The target is a Catechol 2,3-dioxygenase-like lactoylglutathione lyase family enzyme from Promicromonosporaceae, and the sequence used may be a single domain of it. The binder is a 66-residue minibinder. Every structure and every change in binding described here is computed by a model; none has been observed in an experiment.

Target sequence: MVKVRRVLPTFAANDIDAARAFYEDTLGLSVSALDEGAGLVLDLGDGAAVFIYQKDDHVPAPFTVMHLTVEDVDQVVDELAAKGVPFQHYEGFDQDEKGIVRGFMEGGDGAWFTDPDGNIIGLADGAGMEAFLENPGG

Starting binder sequence: SSEEKFREFIEFIQELREEVAKTGDLGAFGYAFQLVSEDPELTYEQKKTLFIMLEVFMFRSIAAMQ

The predicted pose of the binder on its target:
């Protein structure tokens, strides 16, 4: 059995300076930059961190690389959209005019945006997401 | 055309959601992810849309089975 102590989710960016401005200044997260522009560490609190490394030929995946759980998706979407964050909108998909999927999980909503390199990040809130994280097997 | 293919996939995924609701077979979403990923006519933006749609329907199906 593999005995895991911690996890460090990791993905890439081709413009670390733009990524730092986005995660630190736009999202307001605690960010530490590595020397020589090698990468960023996002400190999410309670021992949770994300590592983003410099990769000159990074091509963003066309799928969500991480979800961030928040207290209120509606409020976060309003705040970030006012700062110019590009929330994903899909005509003919059951999203509202702000790009929010109401009832993404039972009792909560979801929304998706991209960072400067096109990495797709999801937001989720509500009791359904919390219940899933506590007992994903049901 | 890529636009016709995209619309076909949207219809397919919507029907798949209903089929999974009846059968409980979440593995059907994995097959759909594969079909979208391998399609040579879809653009990057079209694949992005379809993957997010599949993700939403998969999580809703999981929640409904709880």
């Amino acid at each position: 059995m593999v005995k895991v102590r911690r996890v460090l989710p990791t993905f890439a960016a081709n413009d670390i300076d733009a990524a730092r401005a986005f995660y630190e200044d736009t999202l307001g997260l605690s960010v530490s930059a590595l020397d020589e522009g090698a990468g960023l560490v996002l400190d999410l609190g309670d021992g949770a961190a994300v590592f983003i490394y410099q990769k000159d030929d990074h091509v963003p995946a066309p799928f969500t690389v991480m979800h961030l759980t928040v207290e209120d998706v509606d409020q976060v979407v309003d705040e970030l959209a006012a700062k110019g964050v590009p929330f994903q909108h899909y005509e003919g998909f059951d999203q509202d005019e702000k790009g929010i999927v109401r009832g993404f999980m039972e009792g909560g909503d979801g929304a998706w945006f991209t960072d400067p390199d096109g990495n797709i990040i999801g937001l989720a809130d509500g009791a359904g997401m919390e219940a899933f994280l506590e007992n994903p097997g049901g | 055309s890529s636009e016709e293919k995209f619309r076909e996939f949207i219809e397919f995924i919507q029907e798949l959601r209903e089929e999974v609701a009846k059968t409980g077979d979440l593995g059907a979403f994995g097959y759909a992810f594969q079909l979208v990923s391998e399609d040579p006519e879809l653009t990057y933006e079209q694949k992005k849309t379809l993957f997010i749609m599949l993700e939403v329907f998969m999580f809703r199906s999981i929640a409904a089975m709880q």

The target site is largely hydrophobic and aromatic. Loops supply Pro60, Ala61, Pro62, Phe63, Tyr90, Phe93, Phe104 and Met105, strands add Trp112 and Ile120, and helices add Met129 and Phe132. Polar groups are interspersed: Thr64, His67 and Gln88, with the acidic residues Glu91, Asp94 and Glu106 in the surrounding loops.

In the starting model, helix 3 of the binder makes the listed contacts. Its Val56 packs against target Phe93, Val101, Phe104 and Trp112, while Phe59 covers Phe104, Met105 and Phe132. Among the polar residues, binder Glu55 hydrogen-bonds to target Thr64 and His67, Lys48 to Gln88, and Tyr44 to the backbone of Pro60. Binder Arg60 forms a salt bridge with target Asp94 and hydrogen bonds to the backbone of Arg102 and Gly103.

## Candidate 1: E55R

The E55R variant of this binder is predicted to be a weaker binder than the parent sequence, which therefore stays as it is. Glu55 sits in helix 3 and hydrogen-bonds to target Thr64 and His67. The model cannot place the Arg55 side chain reliably, so no replacement contact can be claimed. The likely cost is the loss of Glu55's hydrogen bonds, as arginine is larger and carries the opposite charge.

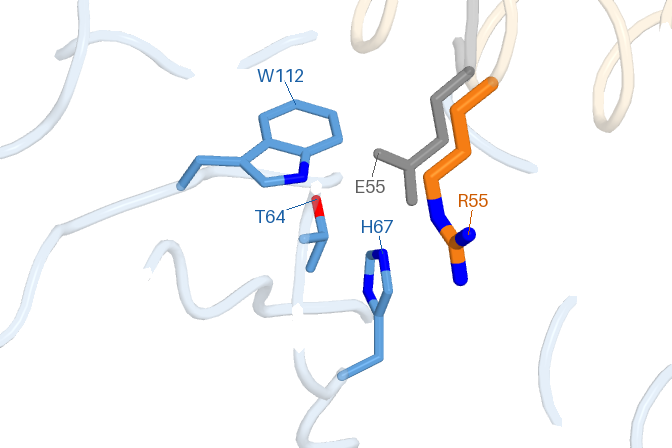
Close-up of E55R, with the old side chain in gray, the new one in orange and target residues Thr64, His67 and Trp112 in blue. Each close-up shows one of several predicted models, with close polar atoms joined by dashes; the discussion ignores those that don't recur across predictions.

## Candidate 2: F51Y

Relative to the parent sequence, F51Y is not predicted to alter the association with the target, and it is not carried forward. Phe51, in helix 3, packs against target Pro62, and Tyr51 does the same. Both side chains are aromatic, which probably explains why the swap is neutral. The salt bridge between binder Arg60 and target Asp94 is absent from this model, yet the prediction does not suffer.

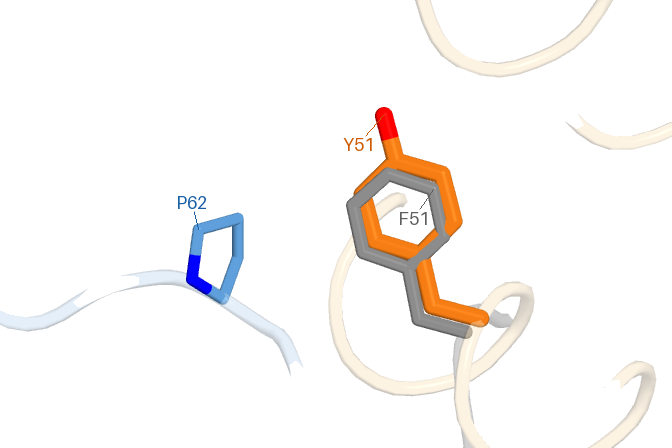
Close-up of F51Y beside target residue Pro62.

## Candidate 3: R17I

Consider R17I. Relative to the parent sequence, the predicted affinity of this binder for the target is neither raised nor lowered, and Arg17 is retained. This helix 1 position has no lasting contact with the target, either as arginine or as isoleucine. Exchanging a charged side chain for a hydrophobic one here probably matters little because neither engages the site.

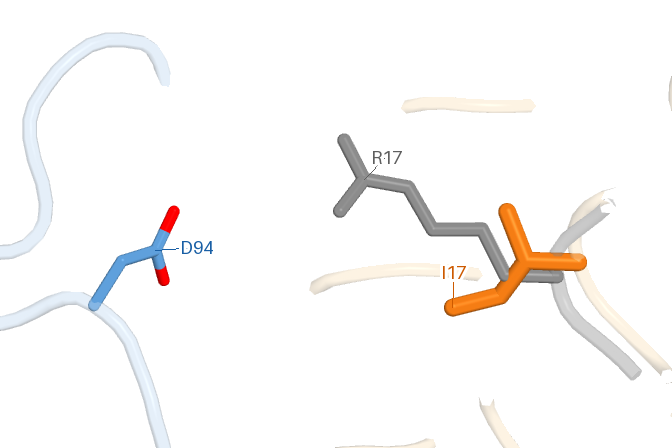
Close-up of R17I, with target residue Asp94 shown.

## Candidate 4: K48R

Once K48R is made, the binder is expected to grip the target about as tightly as the parent sequence does, and Lys48 stays. From helix 3, Lys48 packs on target Pro62 and Ile120 and hydrogen-bonds to Gln88. Arg48 has no reliably modelled position, so its contacts cannot be compared. The mutation does preserve the positive charge, which may be why little changes.

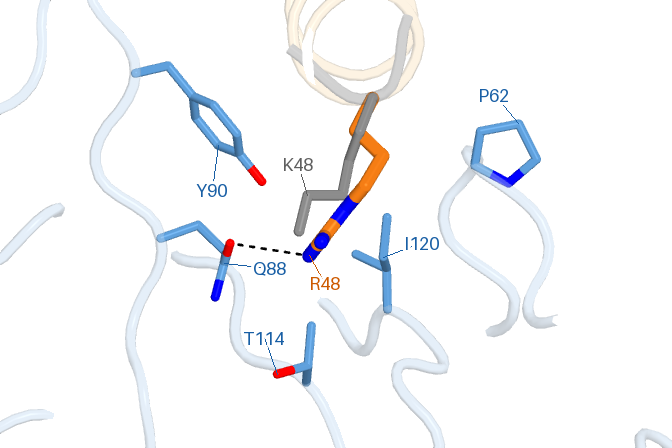
Close-up of K48R, with target residues Pro62, Gln88, Tyr90, Thr114 and Ile120 shown.

## Candidate 5: F51L

If F51L is introduced into the binder, predicted binding to the target stays about the same, and the parent sequence is kept. Leucine is smaller than phenylalanine and lacks its ring, but it still packs on target Pro62. Nearby, binder Ile52 gains a contact with target Ile120. A hydrophobic side chain of either shape seems sufficient at this helix 3 position.

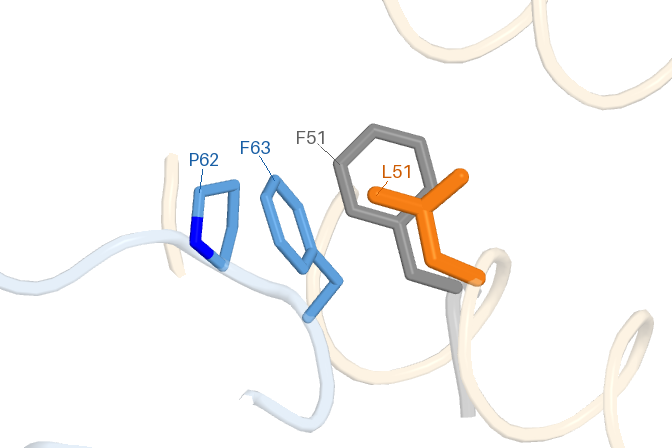
Close-up of F51L beside target residues Pro62 and Phe63.

## Candidate 6: I62L

The I62L variant of this binder is predicted to be no different from the parent sequence in binding, so Ile62 remains. Ile62 lies in helix 3 and packs against target Phe132. Leu62 makes only marginal contact with that ring, despite being equally hydrophobic and similar in size. The unchanged prediction suggests that this one contact contributes little.

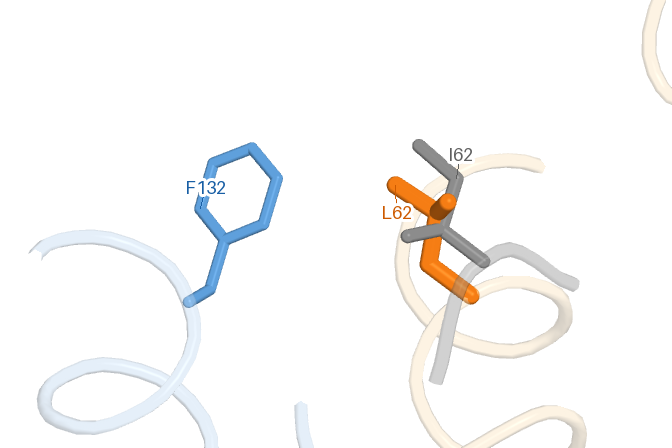
Close-up of I62L beside target residue Phe132.

## Candidate 7: V56F

Relative to the parent sequence, V56F is predicted to leave the association with the target unaltered, and it is not adopted. Val56 occupies a hydrophobic part of the interface in helix 3, touching target Phe93, Val101, Phe104 and Trp112. The larger, aromatic Phe56 keeps all four contacts. Around it, binder Ile52 gains contacts with target Phe63, Phe93 and Ile120, while binder Phe57 loses Phe93 and Arg60 loses its salt bridge with Asp94. These gains and losses may offset one another.

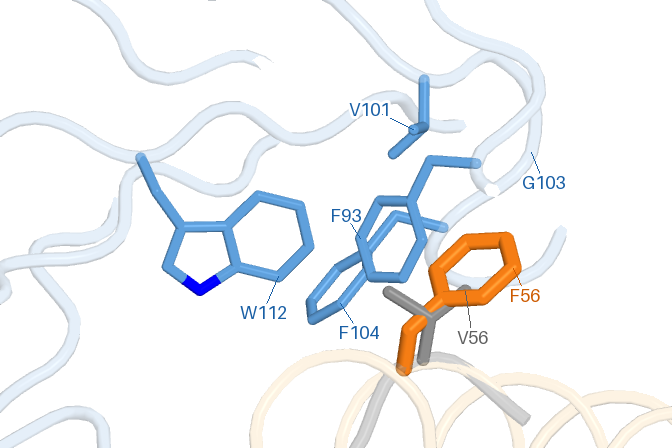
Close-up of V56F among target residues Phe93, Val101, Gly103, Phe104 and Trp112.

## Candidate 8: K47I

Consider K47I. Relative to the parent sequence, the affinity of this binder for the target is predicted to be neither raised nor lowered, and Lys47 is kept. Lys47, in helix 3, has only a slight contact with target Pro62. The hydrophobic Ile47 packs on that proline more fully, but the added contact brings no predicted benefit. The contacts alone do not explain why.

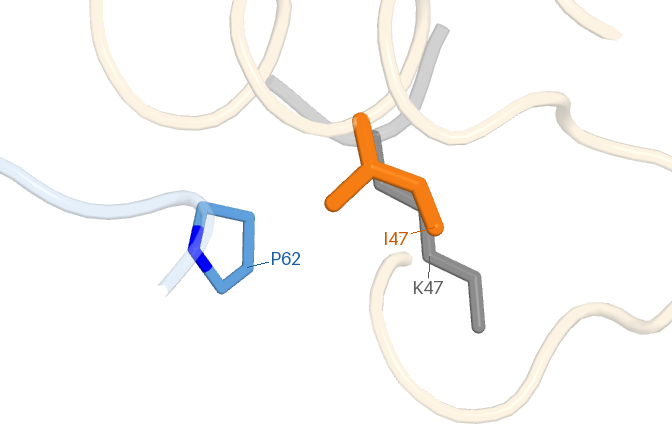
Close-up of K47I beside target residue Pro62.

## Candidate 9: Q14K

Once Q14K is made, the binder is predicted to grip the target about as tightly as the parent sequence does, which is left unchanged. Gln14 is in helix 1 and has minimal contact with target Gly92; Lys14 has no more. In helix 3, binder Ile52 gains packing on target Phe93 while Phe57 loses it. With so little contact at position 14 itself, the added positive charge probably has little to act on.

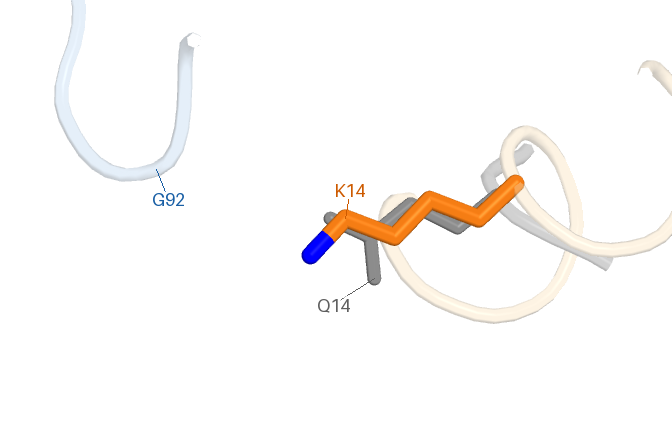
Close-up of Q14K beside target residue Gly92.

## Candidate 10: R60K

If R60K is introduced into the binder, binding to the target is predicted to improve, and Lys60 enters the parent sequence. Arg60 forms a salt bridge with target Asp94 and hydrogen bonds to the backbone of Arg102 and Gly103. Lys60 retains only the bond to Gly103. Elsewhere, binder Ile52 gains packing on target Phe93 and Ile120, and Thr49 exchanges Tyr90 for Glu91. The direct contacts at position 60 do not explain the gain; the added packing by Ile52 may contribute.

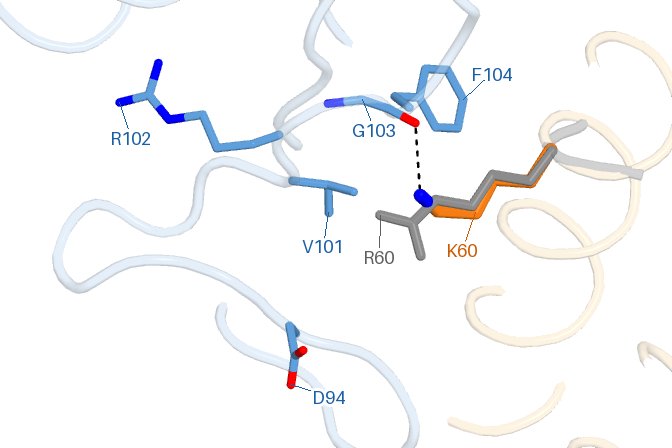
Close-up of R60K, with target residues Asp94, Val101, Arg102, Gly103 and Phe104 shown.

## Candidate 11: E55A

The E55A variant of this binder is predicted to be a far weaker binder than the parent sequence, so Glu55 stays. In the Lys60 parent, Glu55 hydrogen-bonds to target Thr64, His67 and Trp112. Alanine has no polar side-chain group with which to replace those bonds, and its placement in the model is uncertain. Losing the polar interactions is the probable cause of the large drop.

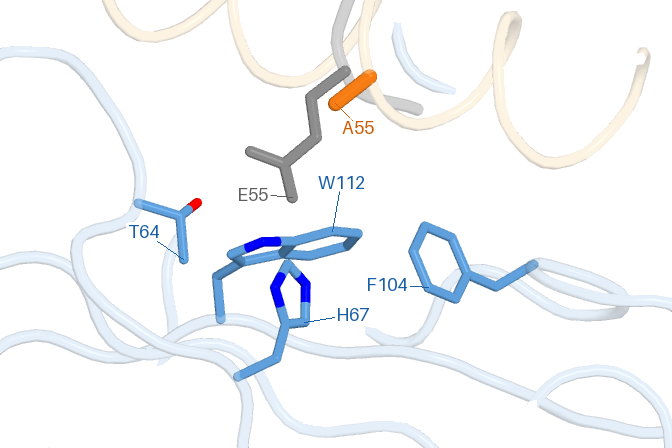
Close-up of E55A, with target residues Thr64, His67, Phe104 and Trp112 shown.

## Candidate 12: K48E

Relative to the parent sequence, K48E is predicted to strengthen the association with the target, and Glu48 is carried forward alongside Lys60. In this parent, Lys48 packs on target Pro62 and Ile120. Glu48 maintains both contacts and adds packing and a hydrogen bond to Tyr90. That new polar interaction is a plausible source of the gain, although neighbouring contacts also shift: binder Glu55 loses its bond to Trp112, and Lys60 gains one to the backbone of Arg102.

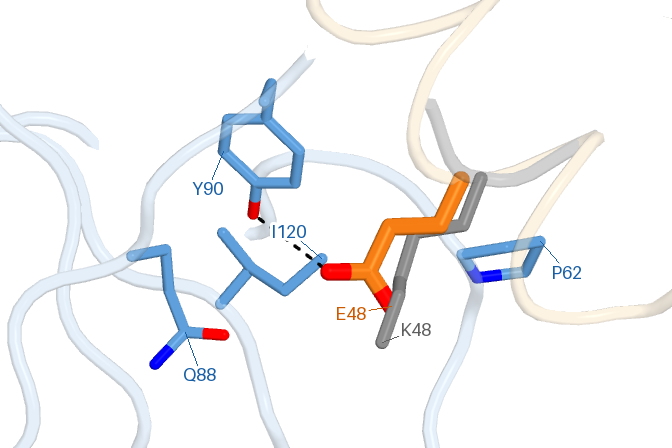
Close-up of K48E among target residues Pro62, Gln88, Tyr90 and Ile120.

## Candidate 13: T49N

Consider T49N. Relative to the parent sequence, the affinity of this binder for the target is predicted to be raised by a large margin, and Asn49 joins Lys60 and Glu48 in the parent. Thr49 packs on target Tyr90 and Glu91. Asn49 still packs on Tyr90 and its side chain now hydrogen-bonds to the backbone of Glu91. This added bond probably helps, as may new packing between binder Ile10, in helix 1, and Glu91.

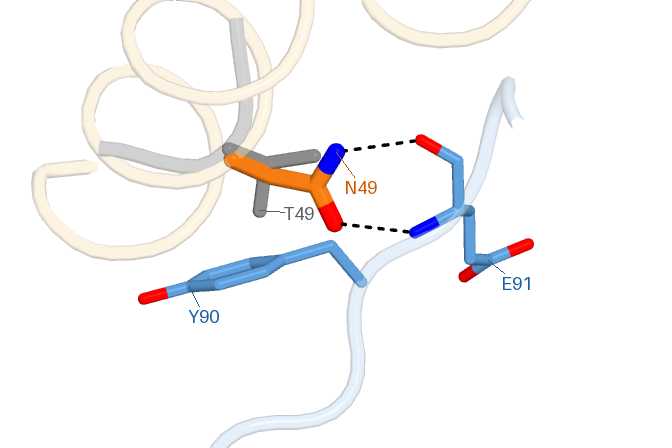
Close-up of T49N beside target residues Tyr90 and Glu91.

## Candidate 14: E48D

Once E48D is made, the binder is predicted to grip the target more loosely than the parent sequence does, and Glu48 is retained. Glu48 packs on target Pro62, Tyr90 and Ile120 and hydrogen-bonds to Tyr90. Asp48 keeps only the packing on Pro62. The two residues carry the same charge, so the shorter side chain of aspartate is the likely reason the other contacts disappear.

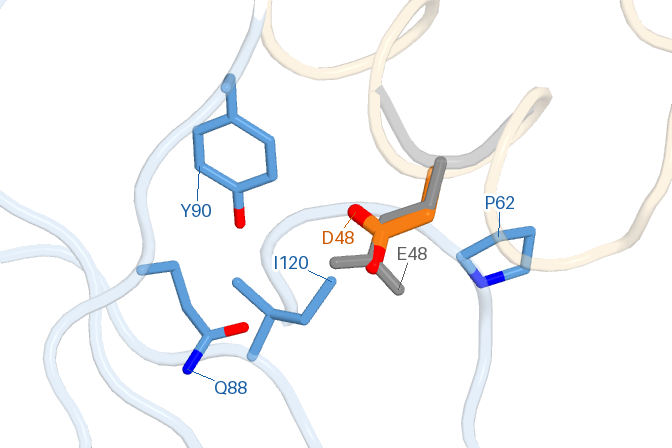
Close-up of E48D, with target residues Pro62, Gln88, Tyr90 and Ile120 shown.

## Candidate 15: E55A

If E55A is introduced into the current binder, binding to the target is predicted to weaken greatly, and Glu55 again stays. The mutation is now tested with Glu48, Asn49 and Lys60 in place. Ala55 has no lasting target contact, whereas Glu55 hydrogen-bonds to Thr64 and His67. Binder Tyr44 gains a bond to the backbone of target Ala61, and Ala63 gains packing on Glu106, but these do not appear to compensate for the lost polar side chain.

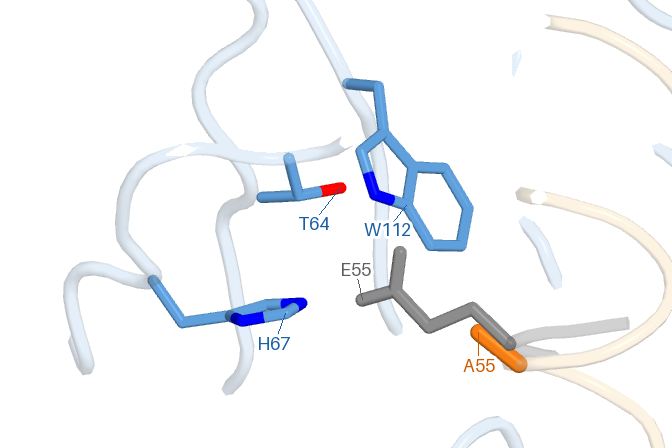
Close-up of E55A in the updated parent, with target residues Thr64, His67 and Trp112 shown.

## Candidate 16: F51N

The F51N variant of this binder is predicted to be no different from the parent sequence in binding, so Phe51 is kept. Phe51 packs on target Pro62. The smaller, polar Asn51 instead makes a side-chain hydrogen bond to the backbone of the same residue. One kind of contact replaces another, which may account for the neutral result.

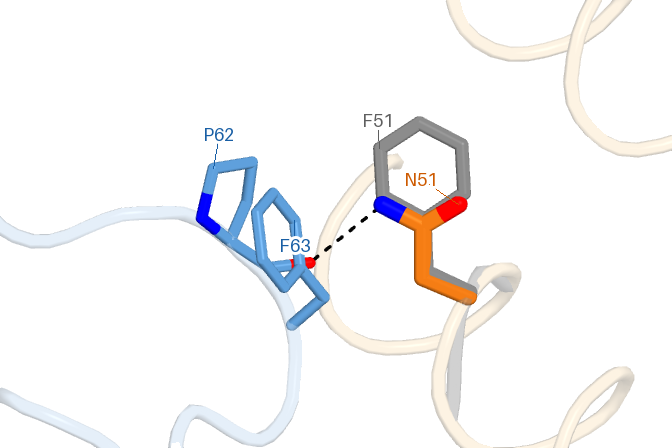
Close-up of F51N beside target residues Pro62 and Phe63.

## The resulting binder

The overall best design is the parent sequence carrying R60K, K48E and T49N. It is predicted to bind far more strongly than the starting binder.

Final binder sequence: SSEEKFREFIEFIQELREEVAKTGDLGAFGYAFQLVSEDPELTYEQKENLFIMLEVFMFKSIAAMQ

Its modelled interface is confident. Helix 3 still provides most of the contacts, while helix 1 reaches the loop around target Glu91: binder Arg7 forms a salt bridge with Glu91, Phe6 and Ile10 pack on it, and Gln14 hydrogen-bonds to the backbone of Gly92.

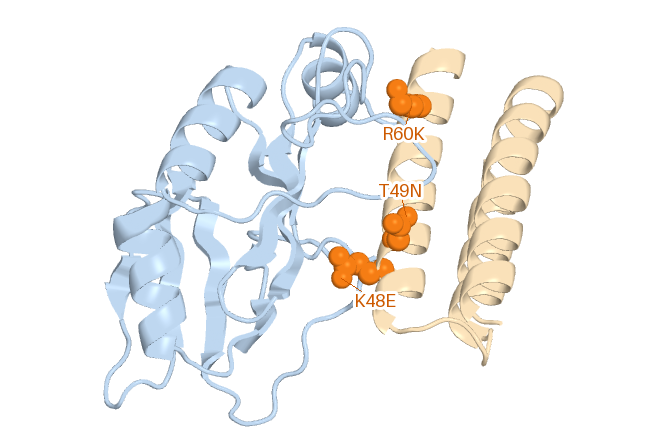
The whole final complex, with the target in pale blue, the binder in pale orange and the side chains that differ from the start as orange spheres.

## What this target favors

The predictions favor a helix that combines hydrophobic packing with a few well-placed polar side chains. Position 55 has the clearest requirement: glutamate, which hydrogen-bonds to target Thr64 and His67. Both arginine and alanine are predicted to weaken binding there, so reversing the charge or removing the polar group is best avoided.

Position 48 favors glutamate, long enough to pack on Pro62 and Ile120 while hydrogen-bonding to Tyr90. Lysine and arginine are predicted to be about equal to each other, and shortening glutamate to aspartate is unfavorable. At position 49, asparagine is preferred over threonine, probably through its bond to the backbone of Glu91. Lysine is preferred over arginine at position 60, but the contacts give no firm reason, and a salt bridge to Asp94 does not seem essential.

Other positions are more forgiving. Phenylalanine, tyrosine, leucine and asparagine are all predicted to serve about equally well at position 51, beside Pro62. Valine and phenylalanine are both accepted at position 56, against Phe93, Phe104 and Trp112, as are isoleucine and leucine at position 62, near Phe132. Extra hydrophobic contact is not a reliable route to improvement: K47I adds packing on Pro62 without a predicted gain. The predictions favor preserving the hydrophobic face of helix 3 and concentrating on polar side chains whose length and chemistry suit Thr64, His67, Tyr90 and the backbone of Glu91.